Engineer: How does a binder grip a surface where exposed aromatic rings, which favor nonpolar cover, lie among charges and backbone groups that need polar partners? That is the problem at this site on ribosome hibernation promoting factor from Acidobacteriota.

The target sequence is: MKVIYTGRHVEVSDALRASAQEGLDKMQAYLDDIIDVHVIFSVEKFRHMAEITLKTRTADFVASAESPDMYQSLAQALDKLETQAHKHAGKRQTGLSVKVHEALATEREA

The starting minibinder, 92 residues long, is: SLLPAIAAKLIPFLAIVEYLLKNGLFNEESVDALQEIQQALSKAYQKEFDRQVKKNGGKPTKKVLREFKEAQKYNQKVFKILKKMEKILENQ

A model of the two together, with the target as the first chain:
Amino acid sequence: MKVIYTGRHVEVSDALRASAQEGLDKMQAYLDDIIDVHVIFSVEKFRHMAEITLKTRTADFVASAESPDMYQSLAQALDKLETQAHKHAGKRQTGLSVKVHEALATEREA
Amino acid sequence: SLLPAIAAKLIPFLAIVEYLLKNGLFNEESVDALQEIQQALSKAYQKEFDRQVKKNGGKPTKKVLREFKEAQKYNQKVFKILKKMEKILENQ
């Protein structure tokens, strides 16, 4: 999996990269074919935006979120990607991947 | 960490912006000032979180994560109120 981080009017901290990488690694655990990821962080006044483009062998997913802090926007964008991935996996398989993610997220979030 | 102290500033700030919205006591200049305060508090708790994560070898402790999420909760509430004020002013 190749991940590119882009900051627009914002410095991408090591902690922010690590948080994004952790979320992407969890998604990779149930989306075996992630090829490329582009994570764009941007700030406009008090609005923090995160956009994630995730390319797999079978589908491409794009999600974005806006909030008053970048970590919240990142988490919301990742949640939206998980929902899209679940719908895609549901067309081929059951929703088992969502349950695995929830277990891993509990360990990280707690 | 400094996260609880920053959250403690967000709580009364939320009460103030709720009061201002409810009573229509805002204009473009005052909303801009409130947004700058909210942005400063948001940057403060994010910077503190970054520091705590770096100090702990790249992962937050459970305590730091809980404190961070609490600050996020109040900051999100303030953000929604300021966004509503902004929308009201756009419709004038």

Analyst: All structures and outcomes here come from computation, not from experiment. The binder lays its second and third helices across the site. The target offers the rings of Phe46 and Tyr71, a loop carrying Pro68 and Asp69, and the charges of Lys45, Arg47 and Glu66. Each mutant is compared with the parent sequence, meaning the best design up to that point.

Engineer: What does K62I do in the binder's third helix?

Analyst: Computed binding is essentially unchanged, so the parent sequence stays. Neither lysine nor isoleucine keeps a steady contact with the target, which probably explains why trading a charge for a branched hydrocarbon matters so little.

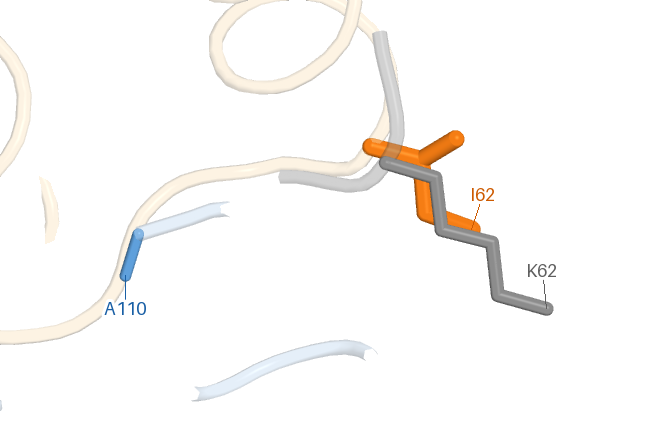
K62I is shown with target Ala110, with the old side chain gray, the new one orange and the target residue blue. Only one of the repeated predictions is pictured each time, with dashes for its possible hydrogen bonds; the text follows the consensus of the predictions, so the two can differ.

Engineer: And Q38M, in the second helix?

Analyst: It scores about level and is not kept. Binder Gln38 only grazes target Phe46 and Pro68, whereas methionine settles against both. Meanwhile, binder Asp32 loses its salt bridge to target Lys45, and binder Asn75 its hydrogen bond to the Pro68 backbone, possibly offsetting the added packing.

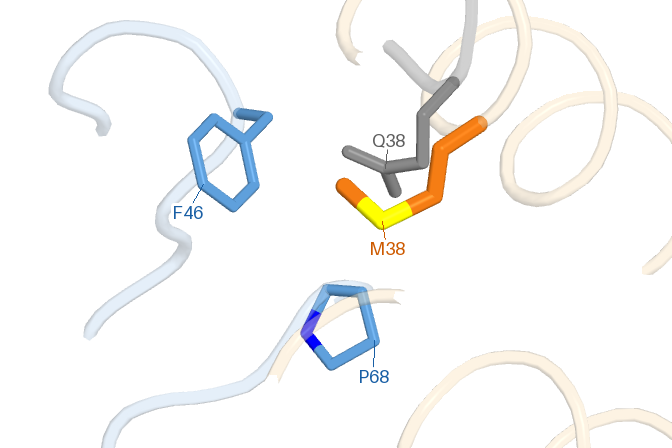
Q38M is shown with target Phe46 and Pro68.

Engineer: What about Q38N/N75S, one edit in each of those helices?

Analyst: That mutant is a poorer predicted binder. Both side chains get shorter near target Pro68, which binder Asn75 touches and hydrogen-bonds in the parent sequence. The mutant cannot be placed reliably on the target, so its contacts are unknown, and neither edit can be blamed alone.

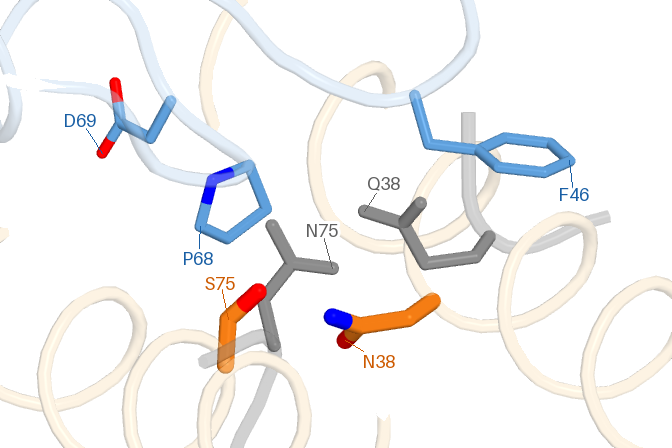
Q38N/N75S is shown with target Phe46, Pro68 and Asp69.

Engineer: How does Q46K fare in the second helix?

Analyst: It underperforms in silico. Binder Gln46 rests against target Asp69 and hydrogen-bonds to the backbone of Met70. Lysine might seem attractive beside an aspartate, but no dependable bound structure emerges. The amide's hydrogen-bonding geometry may count for more than an opposite charge.

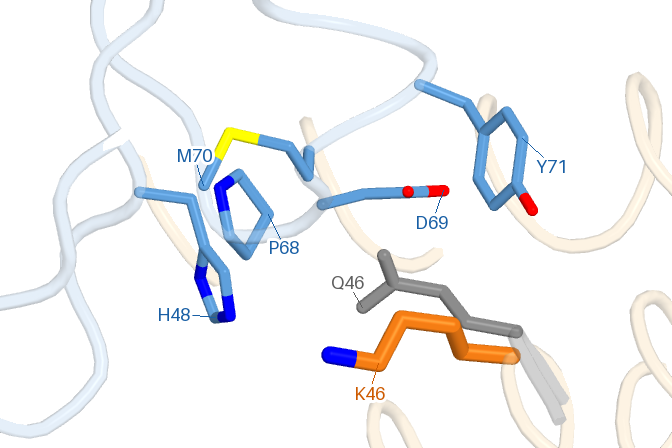
Q46K is shown with target His48, Asp69, Met70 and Tyr71.

Engineer: What happens with Q39E, on the same helix?

Analyst: Predicted binding holds steady, and the parent sequence stands. Binder Gln39 lies against target Phe46 and hydrogen-bonds to the Lys45 backbone. Glutamate keeps the ring contact but bonds to target His48 instead, while binder Asn75 loses its backbone bond. It looks like a roughly even exchange.

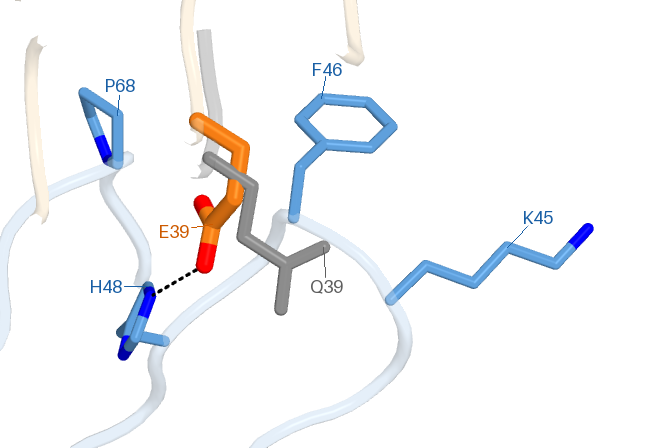
Q39E is shown with target Lys45, Phe46 and His48.

Engineer: And S42A, a turn farther along?

Analyst: Computed binding goes down. The hydroxyl of binder Ser42 hydrogen-bonds to the backbone of target Pro68, and alanine lacks exactly that group. Losing the bond is the likely cause, although the mutant's position on the target is too uncertain to confirm it.

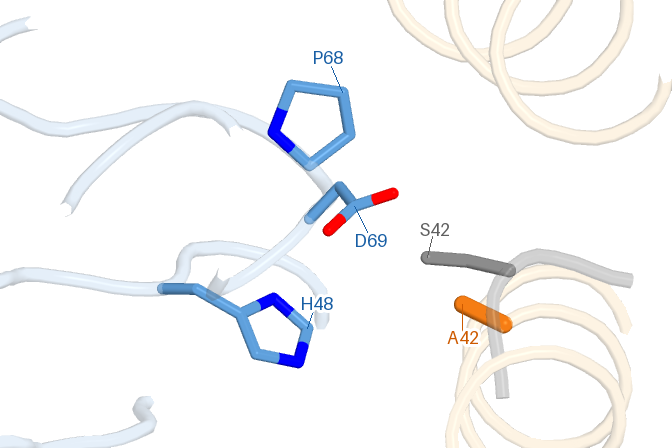
S42A is shown with target His48, Pro68 and Asp69.

Engineer: Q46N/K69R keeps an amide in the second helix and a positive charge in the third. What is the result?

Analyst: It is inferior by the score, with no trustworthy model of the complex. Asparagine is one methylene shorter than binder Gln46 and may not reach the target's Met70 backbone. Binder Lys69 has no steady contact to lose, which makes Q46N the likelier cause, but the pair does not isolate it.

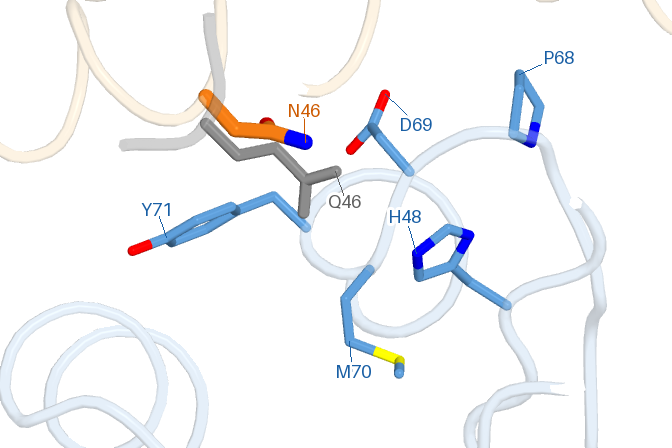
Q46N is shown with target His48, Asp69, Met70 and Tyr71.

Engineer: What does Q39G do in the second helix?

Analyst: Computed binding goes up sharply, and this mutant becomes the parent sequence. Glycine gives up the glutamine's hydrogen bond to the target's Lys45 backbone and only brushes Phe46, while binder Phe79 loses contact with target Arg47. These losses do not explain the gain. Perhaps removing the side chain lets the helix sit more comfortably against this loop, a relief that the similarly sized glutamate would not offer.

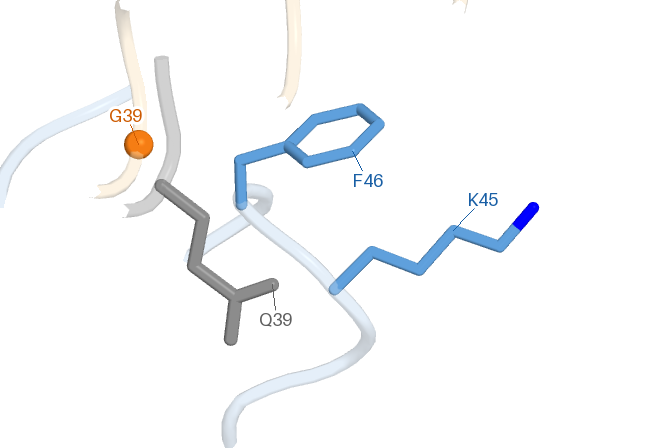
Q39G is shown with target Lys45 and Phe46.

Engineer: With Gly39 in place, what about E36D, a turn earlier?

Analyst: The score hardly moves, so this mutant is set aside. Binder Glu36 has no steady target contact, and aspartate only just reaches target Lys45. Binder Gln35 gains a hydrogen bond to that lysine and binder Gln38 leans on target Phe46, without evident benefit.

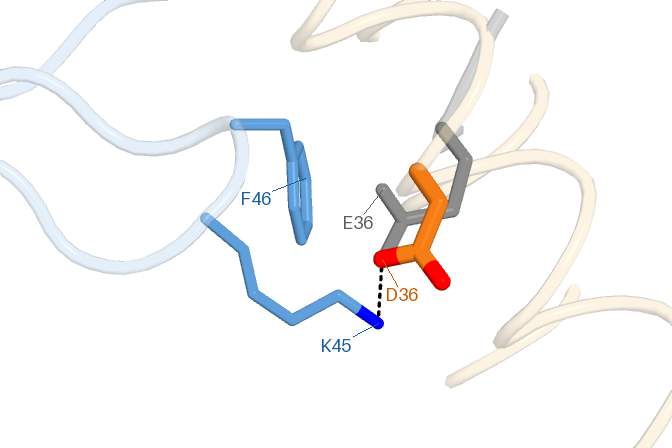
E36D is shown with target Lys45 and Phe46.

Engineer: And E36D/Q76N, which adds an edit in the third helix?

Analyst: The pair outperforms the parent sequence in silico, and both edits are carried forward. Binder Asp36 now forms a salt bridge with target Lys45. At binder position 76, glutamine's contact with target Pro68 gives way to an asparagine hydrogen bond with target Gln72. Since E36D alone is neutral, Q76N appears to matter, either by itself or together with Asp36.

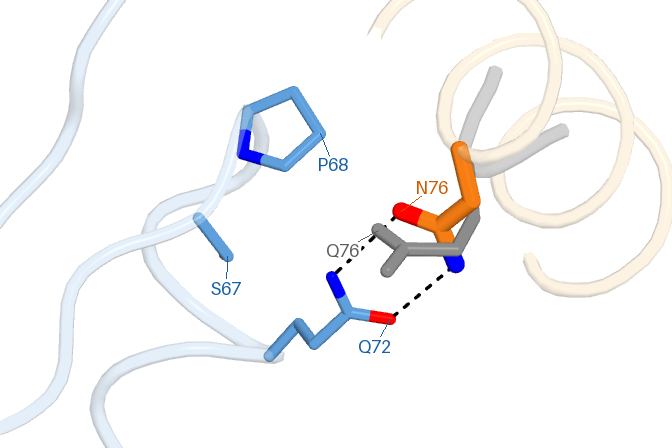
Q76N is shown with target Ser67, Pro68 and Gln72.

Engineer: How does S42N compare, back in the second helix?

Analyst: It is predicted to impair binding. Asparagine retains serine's hydrogen bond to the target's Pro68 backbone, adds one to the Phe46 backbone, and presses against His48 and Pro68. However, binder Asn75 trades its own bond to Pro68 for simple contact. The larger residue may crowd a spot that suits serine, so extra contacts need not mean a better fit.

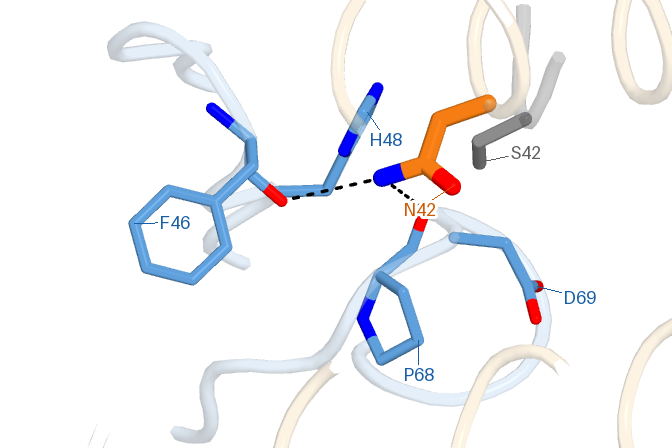
S42N is shown with target Phe46, His48 and Pro68.

Engineer: What about F68A in the third helix?

Analyst: This is a far poorer predicted binder. Binder Phe68 lies against target Tyr71, which alanine cannot reach. The second helix changes too: binder Tyr45 loses its hydrogen bond to target Asp69, and binder Gln46 loses its contacts with His48 and Asp69 while meeting Tyr71. The phenyl ring seems both to cover the tyrosine and to keep nearby polar groups aligned.

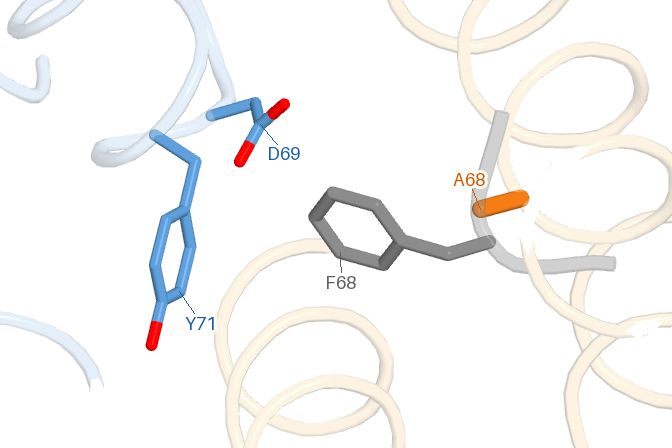
F68A is shown with target Asp69 and Tyr71.

Engineer: What comes of Q38H in the second helix?

Analyst: It is about even in silico and is not adopted. Binder Gln38 contacts target Phe46 in this parent sequence, and histidine spans both Phe46 and Pro68. Binder Leu82 and Lys83 also meet Phe46, so the contacts alone do not explain the flat result.

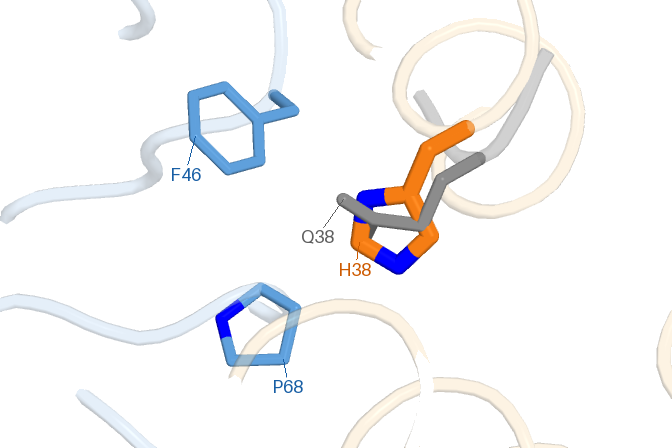
Q38H is shown with target Phe46 and Pro68.

Engineer: And Q46I, two turns along?

Analyst: Computed binding falls steeply. Here binder Gln46 hydrogen-bonds to both target His48 and the Met70 backbone. Isoleucine sits against target Asp69 and Tyr71 but can make neither bond, and binder Asn75 loses its backbone bond as well. Hydrocarbon probably leaves the target's polar groups covered without partners.

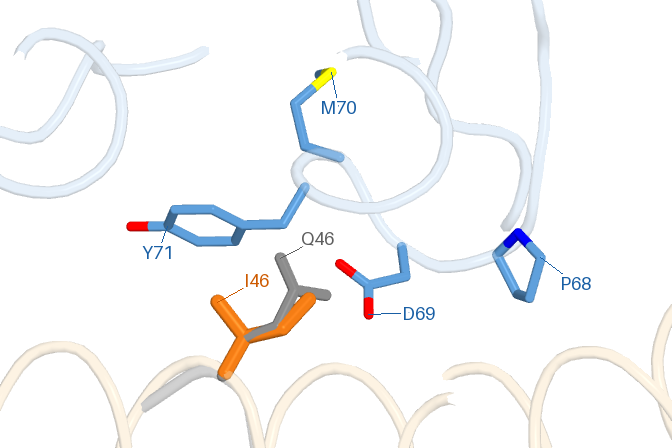
Q46I is shown with target Asp69, Met70 and Tyr71, with the old binder laid onto the new pose.

Engineer: What does Q38L do on that helix?

Analyst: It is superior by the score and becomes the parent sequence. Leucine contacts target Phe46, as glutamine does, but offers a wholly nonpolar surface. Binder Gln35, Phe79 and Leu82 also gain contacts with target Lys45, Arg47 and Phe46, respectively. Compact, branched leucine may suit the ring better than polar histidine or flexible methionine, though the methionine result comes from an earlier parent sequence.

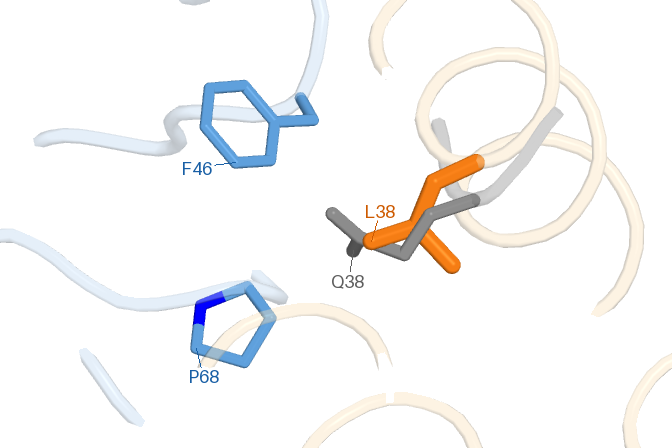
Q38L is shown with target Phe46 and Pro68.

Engineer: How about D50H/E86R, replacing an acid on each contacting helix?

Analyst: It underperforms badly in silico. In the parent sequence, binder Asp50 hydrogen-bonds to target Ser13 and Tyr71, and binder Glu86 pairs with target Arg47. Histidine could disturb those bonds, and arginine would face a like charge. With no reliable bound structure and both edits made together, their shares remain unknown.

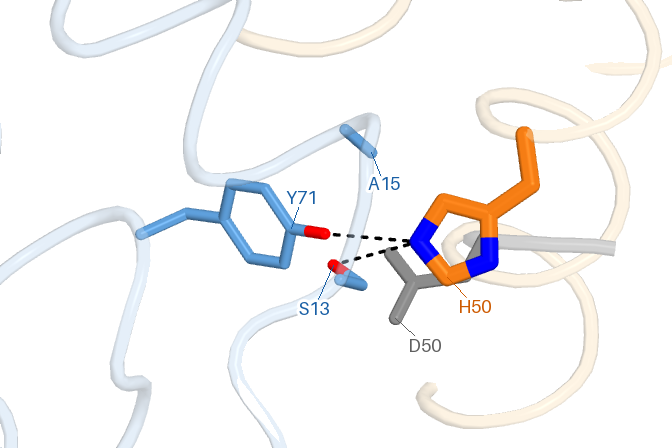
D50H is shown with target Ser13, Ala15 and Tyr71.

Engineer: What is the effect of N75G in the third helix?

Analyst: Predicted binding is much the same, and asparagine stays. Glycine loses the hydrogen bond to the target's Pro68 backbone and hardly meets that residue. The bond therefore seems dispensable in this parent sequence, even though binder Ser42, which bonds to the same proline, is sensitive to replacement.

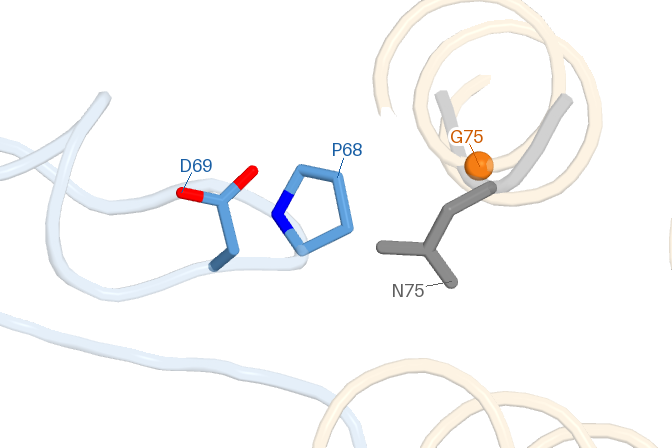
N75G is shown with target Pro68 and Asp69.

Engineer: And Q35W/N76S, in the second and third helices?

Analyst: The pair is predicted to impair binding severely. In the parent sequence, binder Gln35 lies against target Lys45 and Phe46, and binder Asn76 hydrogen-bonds to target Gln72. Tryptophan may be too bulky, or serine too short. The mutant's placement is uncertain, and neither explanation is isolated.

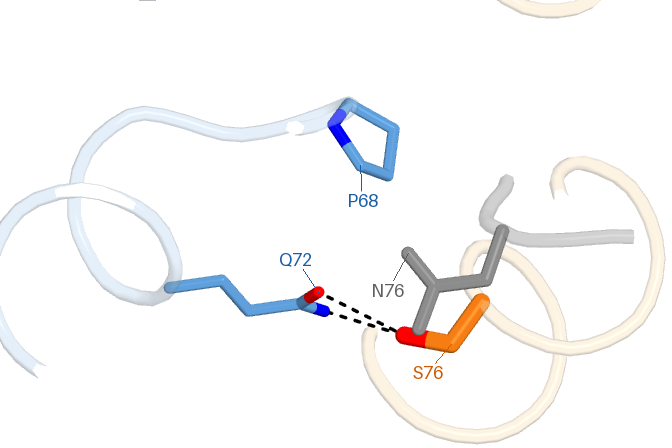
N76S is shown with target Pro68 and Gln72.

Engineer: What about D50E in the second helix?

Analyst: It roughly ties by the score, leaving the parent sequence in place. Glutamate preserves aspartate's hydrogen bonds to target Ser13 and Tyr71 and adds some packing against the tyrosine. This position apparently accepts a carboxylate at either length.

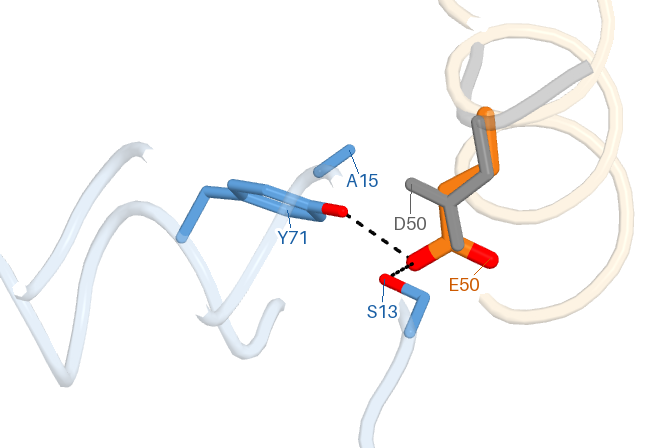
D50E is shown with target Ser13, Ala15 and Tyr71.

Engineer: Which design ranks highest overall?

Analyst: The one carrying E36D/Q38L/Q39G/Q76N. It is a far better predicted binder than the start, and its interface is modelled with confidence.

Its sequence is: SLLPAIAAKLIPFLAIVEYLLKNGLFNEESVDALQDILGALSKAYQKEFDRQVKKNGGKPTKKVLREFKEAQKYNNKVFKILKKMEKILENQ

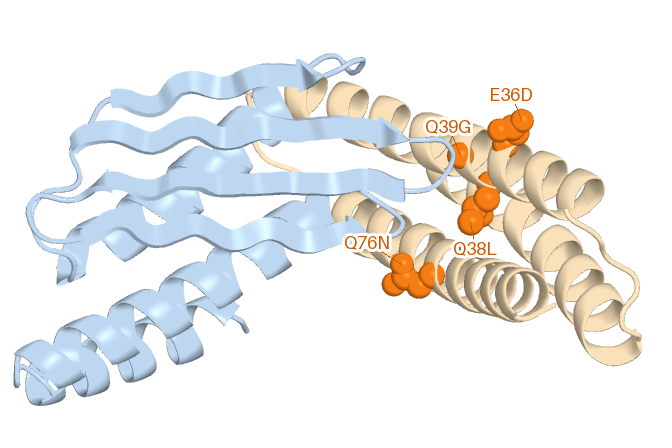
The whole final complex is shown with the target pale blue, the binder pale orange and the side chains that differ from the start as orange spheres.

Engineer: So what does this target want from a binder?

Analyst: The predictions favor nonpolar cover for both rings: binder Leu38, Phe79 and Leu82 around target Phe46, with glycine nearby at position 39, and binder Phe49 and Phe68 against target Tyr71.

Between the rings, they favor polar side chains of particular lengths. Binder Ser42 bonds to the target's Pro68 backbone, Gln46 to His48 and the Met70 backbone, and Asn76 to target Gln72, while binder Tyr45 and Gln72 engage target Asp69. Around the edges, binder Asp32 and Asp36 pair with target Lys45, Glu86 with Arg47, and Lys83 with Glu66, and either acid at binder position 50 serves target Ser13 and Tyr71. Several of these roles rest on modelled contacts alone.

The predictions argue against cutting binder Phe68 down to alanine, replacing Gln46, or giving position 42 a larger side chain or one without its hydroxyl. Binder positions 62 and 75 look more forgiving, and an added contact is not enough on its own to raise predicted binding.